Editing a minibinder against a Nocardia YbaB/EbfC protein

Our target was a YbaB/EbfC DNA-binding family protein from Nocardia: MHGDFEELGRKVQRAQYAMAQVRGIGVVRGVSVIVDAENRLLSIDVPNATAIIEAYQAALRDKEPKAAAAMRELNADARLRSVRTFTEANSARLEAERRLRAEPGELYDTRQSWSVFE

We started from this 65-residue minibinder: SSEEIRKLISGLEPIKREIVKFREEAEKTEDPEEREYILKQLRGAEIAYNWLAKQLGIKLRQAMQ

A model of the two together, with the target as the first chain:
Amino acid sequence: MHGDFEELGRKVQRAQYAMAQVRGIGVVRGVSVIVDAENRLLSIDVPNATAIIEAYQAALRDKEPKAAAAMRELNADARLRSVRTFTEANSARLEAERRLRAEPGELYDTRQSWSVFE
Amino acid sequence: SSEEIRKLISGLEPIKREIVKFREEAEKTEDPEEREYILKQLRGAEIAYNWLAKQLGIKLRQAMQ
């Protein structure tokens, strides 16, 4: 694709929005669960569902630093560090541009969480 | 898969080169219409680069599991 990065960027943004709407539904022996694209547990139709959902989400958060620790040596790789540094520079420019271009009523807090470790 | 990881890595470098080039051109270009065109290309390339970099991170985590 030559020279049309504006179109590619729009396709990426549309894909990101569509992924945010993705839901997976599982049913086994009358138990139904719903997850999102990041495998968060959105619902479960059993007693104590709220506590189960909260515990599951807490476990997902708890594992993140442990996964990061396991990936520490790989993250020190010069090529991956270079990619991370460049993406951070891109994000800083994109955020600065967004703030300069923001119109009344737009959300300045639209965040894109990305990391080699997410 | 290992093939997906290699394709992601190979796809990042050309986009990075274009981003660097667009940044330099945007700094030098005085014509407002031309500068806006360059900035639109730059924005799209940065979005695409960051998305591919995120996919690489995801695939690397999956390969380690």

Every structure here was computed rather than measured, as was every verdict on whether an edit strengthened, weakened or preserved binding.

1. We began with R23L, in the binder's first helix. The arginine lay against the target's F86 and hydrogen-bonded to its N90. When the edit was modeled, the complex was destabilized, so the starting design remained the current lead. Leucine only grazed target R93, although binder K16 picked up a hydrogen bond to target S82. Arginine probably suited this spot because it offers both a long, greasy stem and a polar tip.

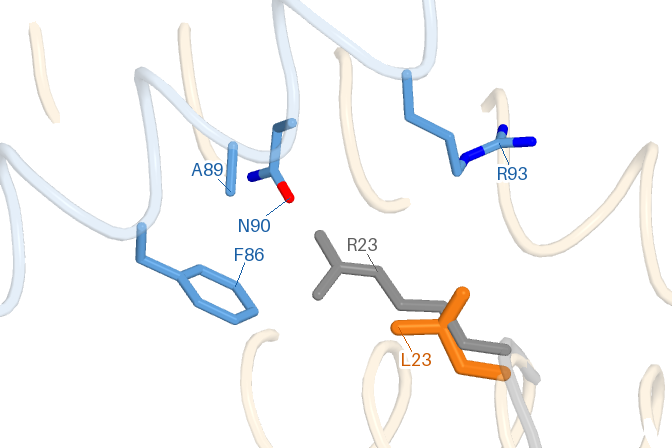
R23L near target F86, N90 and R93, with the old side chain in gray, the new one in orange and the target's residues in blue. Each close-up shows one of several predicted models, with close polar atoms joined by dashes; the text counts only contacts that most of the models share.

2. Next came A45Q, in the second helix, where the alanine rested against target F5. With this edit, the complex was predicted to form far less readily, and the mutant was dropped. Glutamine still touched F5, and the bond from binder K16 to target S82 appeared again, but binder F22 lost its contact with F5. The longer side chain seems to have intruded on the space the target's ring needed.

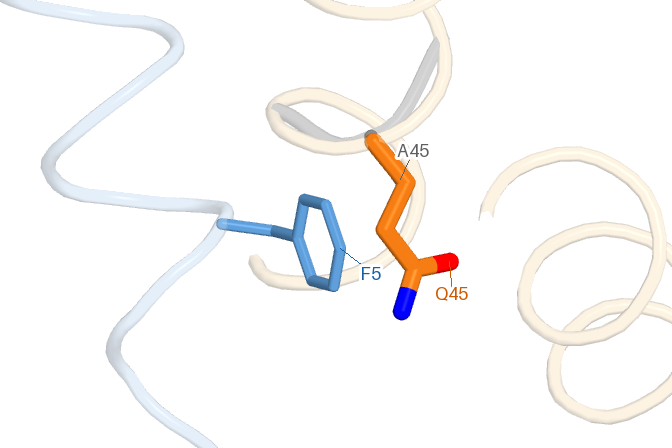
A45Q beside target F5.

3. L39R replaced a second-helix leucine that only brushed target R93. This mutant would presumably bind on par with the current lead, which we kept. The arginine found no lasting partner on the target. A position this peripheral could apparently be hydrophobic or charged with little consequence.

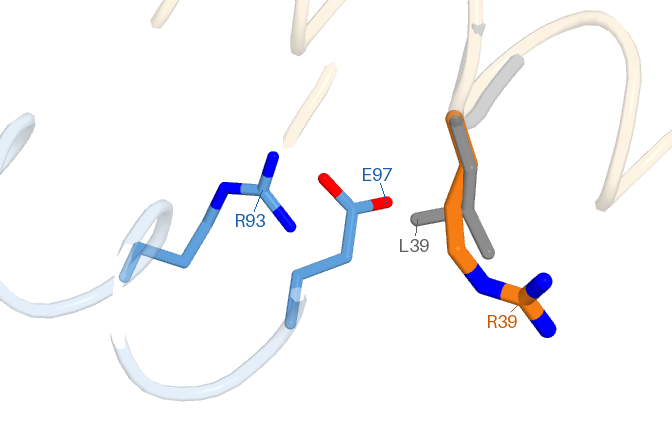
L39R with target R93 and E97.

4. I58V shortened a residue late in the second helix that had no persistent contact with the target. The computed verdict was no change from the current lead, and the edit was not retained. Valine also stayed clear of the target, while binder M64 gained a contact with target L74. Removing one carbon so far from the main packing probably mattered little.

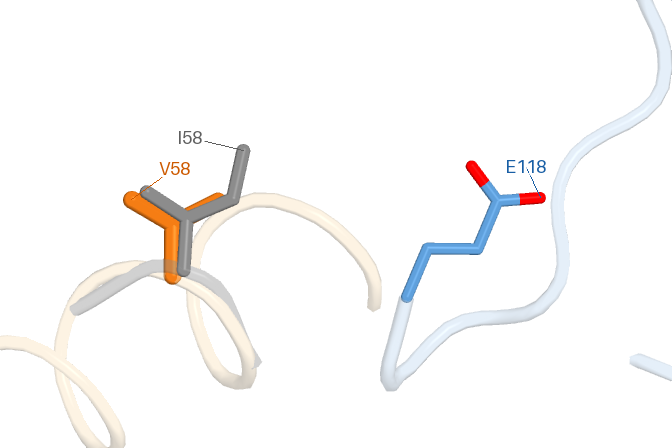
I58V with target E118.

5. The mutant I19R/K54L changed both helices. I19 sat against target F86, and K54 lightly touched target W114. When the pair was modeled, the complex was severely destabilized, and we discarded it. The binder could no longer be placed reliably, so there were no new contacts to interpret. Putting a charge into the hydrophobic packing around F86 is a plausible cause, but we could not separate that from the loss of the lysine.

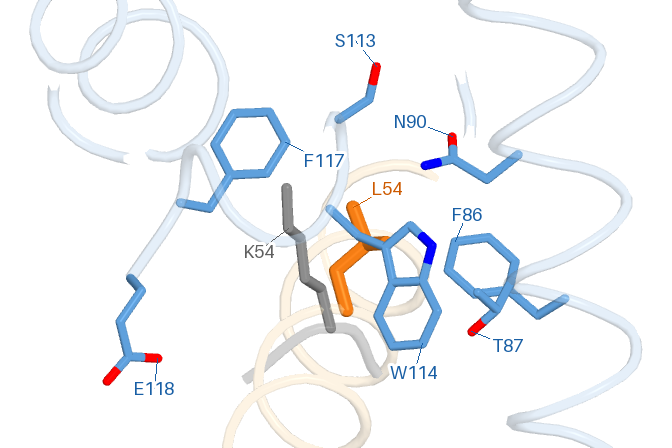
K54L with target residues including W114, F117 and E118.

6. A48Y put an aromatic ring in the middle of the second helix, where alanine touched the target's L8. The complex was predicted to form more readily, and this mutant became the current lead. Tyrosine kept the contact with target L8, while binder I15 lost its contact with target F5. With no new partner to explain the gain, we can only infer that a larger side chain covered the leucine better.

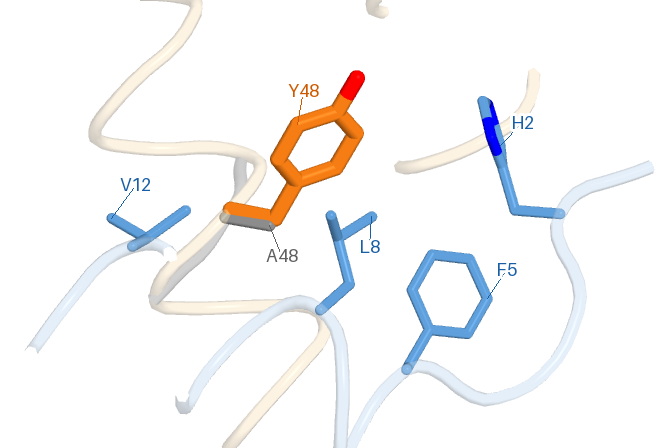
A48Y among target H2, F5, L8 and V12.

7. Y48V then exchanged that tyrosine, lying against target L8, for a small branched residue. We would expect this mutant to bind about as well as the current lead, so tyrosine stayed. Valine also reached target L8. Binder I15 regained target F5 and binder L60 met target F117, while binder Q41 lost a hydrogen bond to target D4. The ring was apparently optional, and some hydrophobic bulk beyond alanine may have been all the position needed.

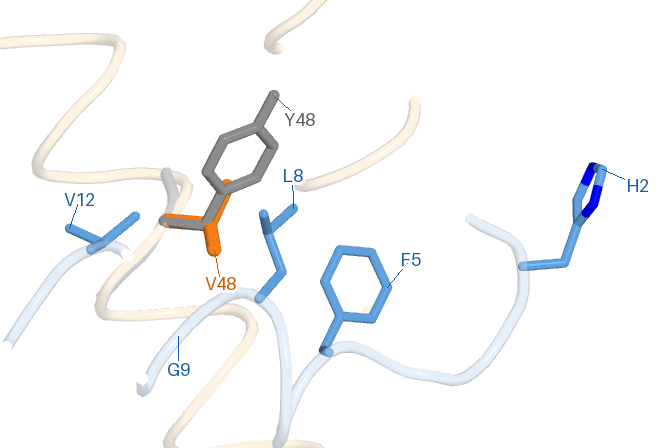
Y48V near target F5, L8, G9 and V12.

8. I58D introduced a negative charge at an isoleucine that, in the current lead, skimmed target S115 and V116. The prediction was essentially unchanged, and we left the edit behind. Aspartate made no consistent contact, and the salt bridge from binder R61 to target E64 disappeared. Together with the valine mutant, this suggested that position 58 contributed little, and that the salt bridge was dispensable.

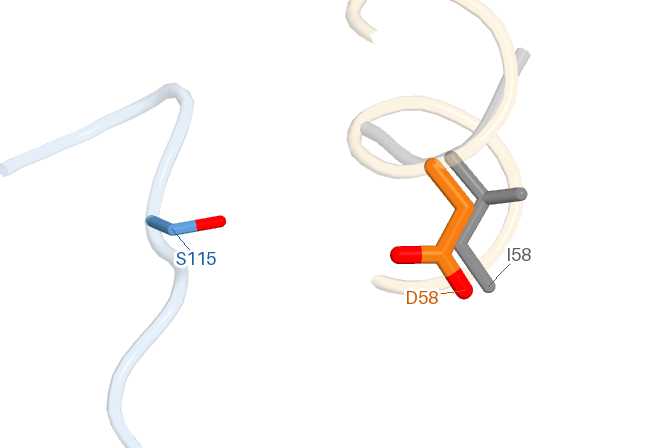
I58D with target S115.

9. I9W enlarged a residue early in the first helix that made only glancing contact with target R79. When it was modeled, the stability of the complex was about the same, and the current lead stood. Yet tryptophan spread across target R79, L80 and V83. The contacts do not explain why this brought no gain, and they remind us that touching more of a target need not help.

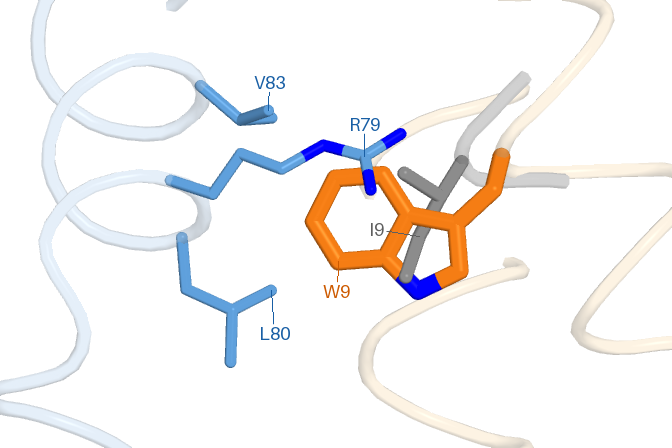
I9W with target R79, L80 and V83.

10. E36T/N50D combined two edits in the second helix. E36 had no regular partner, whereas N50 leaned on target T87 and hydrogen-bonded to its backbone, as well as to target N90 and S91. With both edits, the complex was predicted to form much less readily, and the mutant was rejected. T36 stayed off the target. D50 kept the S91 bond and touched target L94, but lost T87 and N90. Binder V20 and R23 came away from target F86, and R23 lost its bond to N90, despite a few new contacts elsewhere. Aspartate cannot donate hydrogen bonds as asparagine does, which makes N50D the likelier cause, although it was never tested alone.

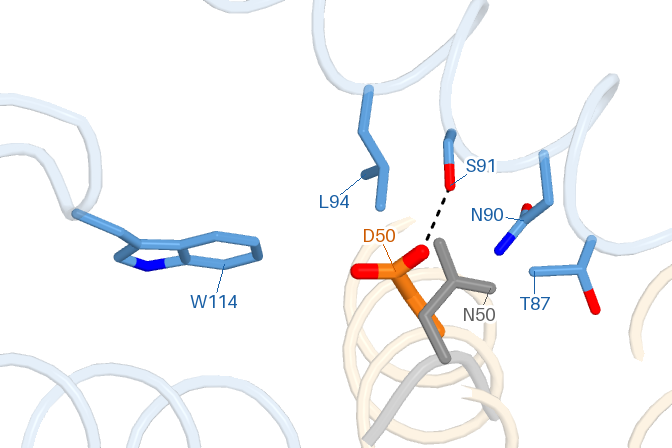
N50D among target T87, N90, S91 and L94.

11. L12I/Y49D altered a first-helix leucine touching target V83 and a second-helix tyrosine lying across target F86 and T87. This mutant would presumably bind far more weakly than the current lead, and it went no further. No trustworthy arrangement of the complex emerged. Replacing a ring with a short acid beside F86 was chemically the harsher change, but isoleucine's different branching might also have disturbed the fit.

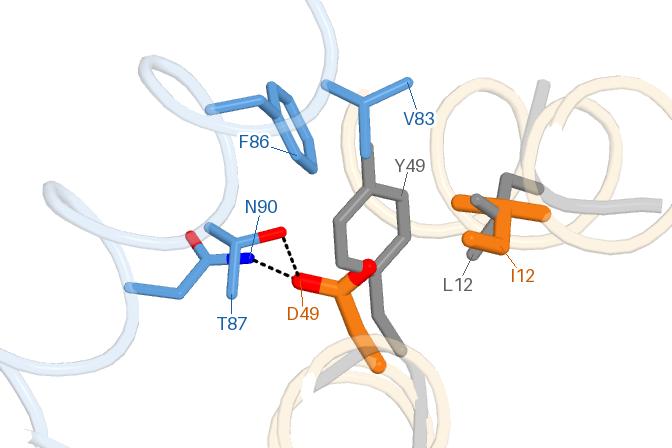
Y49D and L12I with target V83, F86, T87 and N90.

12. Q41R changed a second-helix glutamine that hydrogen-bonded to target D4 and the backbone of target F5. Against the current lead, the computed result was a tie, so glutamine remained. Arginine bonded to the backbone of target H2 instead, and binder I15 and Y48 both gained contact with F5. One polar attachment near the target's N-terminus could apparently substitute for another.

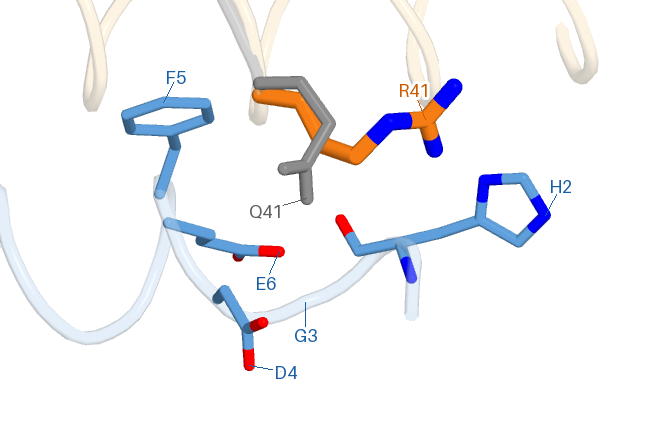
Q41R alongside target H2 through E6.

13. A45Y returned to the alanine facing target F5, this time with an aromatic residue. In the model, the complex was strongly destabilized, and we kept alanine. Tyrosine touched F5, but binder E18 and F22 both lost that ring, and binder Q41 lost its bond to target D4. Glutamine and tyrosine differ in chemistry, yet both cost F22 its contact, so size was probably the shared problem.

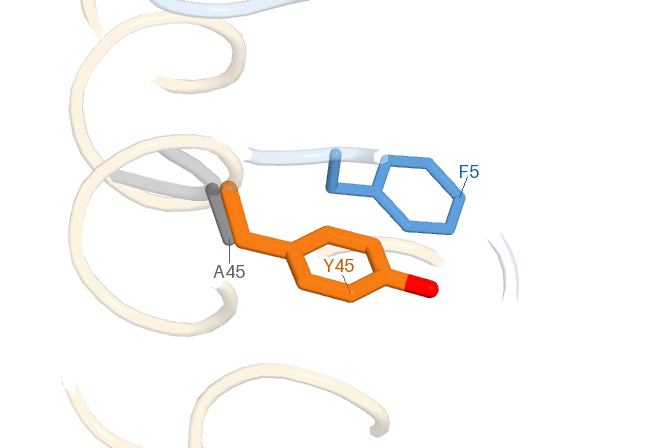
A45Y beside target F5.

14. I47L moved the branch point of a second-helix residue nestled among target G9, V12, Q13 and L94. The complex was predicted to form about as readily as before, and the current lead was unchanged. Leucine touched the same target residues. This site appeared to accept either shape of a medium-sized hydrophobic side chain.

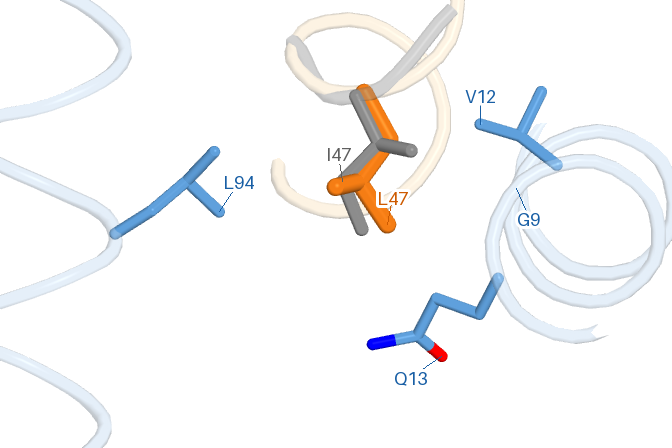
I47L among target G9, V12, Q13 and L94.

15. E36D trimmed a glutamate near the start of the second helix that had no stable contact with the target. We would expect binding comparable to that of the current lead, and the edit was set aside. Aspartate likewise found no partner. Keeping the same charge at a position outside the interface probably left the target's surroundings much as they were.

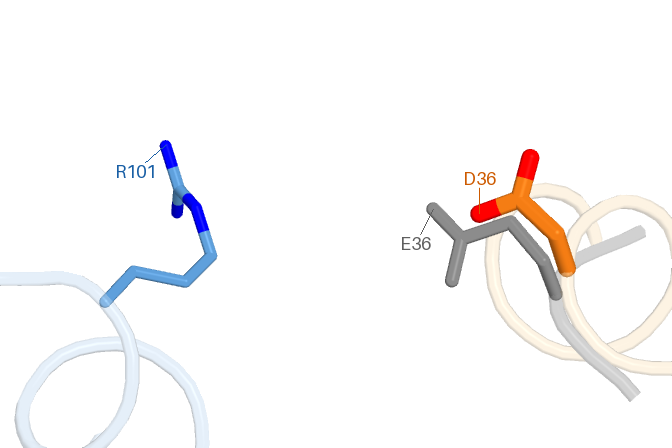
E36D with target R101.

16. L56Y/G57Y placed neighboring tyrosines late in the second helix. L56 had just reached target L80, and G57 had faintly touched target S115 and V116. The computed verdict was an improvement, and this mutant became the current lead. Y56 made no sustained contact, but Y57 settled against target M71 and F117 and hydrogen-bonded to target N75. Binder I5 gained target R79 and L80, and binder L8 also met L80, while binder M64 lost target M71. Filling the space beside a glycine with a ring and a hydroxyl is an attractive explanation, but Y56 may have helped indirectly, and neither edit was tested alone.

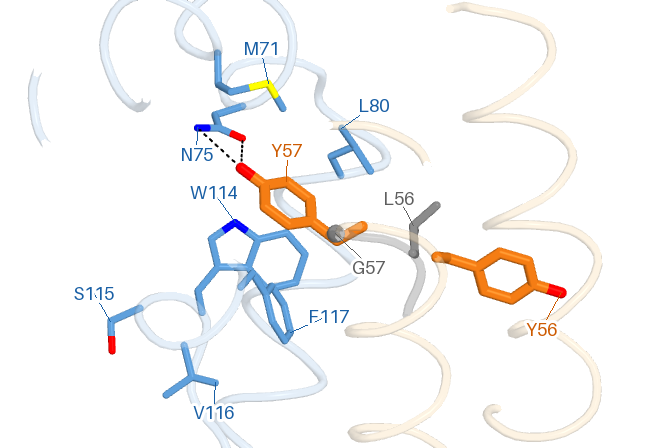
G57Y and L56Y with target residues including M71, N75, L80 and F117.

The best design overall carried A48Y/L56Y/G57Y. It had a confidently modeled interface and was predicted to bind better than the starting design.

Its sequence was: SSEEIRKLISGLEPIKREIVKFREEAEKTEDPEEREYILKQLRGAEIYYNWLAKQYYIKLRQAMQ

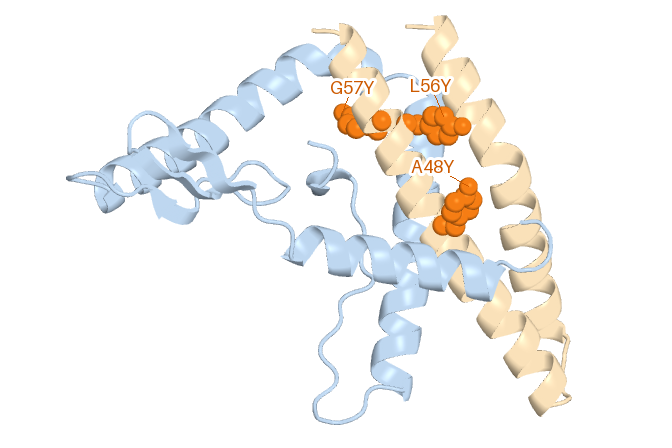
The whole final complex, with the target in pale blue, the binder in pale orange and the side chains that differ from the start as orange spheres.

So what does this target want from a binder? Around its F86, the predictions favor a largely hydrophobic surface, supplied by binder I19, V20 and Y49 and the stems of K16 and R23, with L12 against nearby target V83. They also favor keeping hydrogen-bond donors at binder 23 and 50, facing target N90 and, for N50, T87 and S91. Charges at 19, 49 or 50 look risky, although each was tried only alongside another edit.

Along the target's first helix, the predictions favor matching size to space. Binder 45 should stay small, leaving room for target F5 to meet binder E18 and F22. Position 48 did better with tyrosine or valine than with alanine against target L8, and position 47 took isoleucine or leucine. Toward the binder's C-terminus, the favored choice was the tyrosine pair at 56 and 57, with Y57 reaching target M71, N75 and F117.

The substitutions tried singly at binder 9, 36, 39, 41 and 58 made little predicted difference. Above all, the predictions favor a binder that avoids crowding target F5 and preserves the packing and hydrogen bonds around target F86 and N90.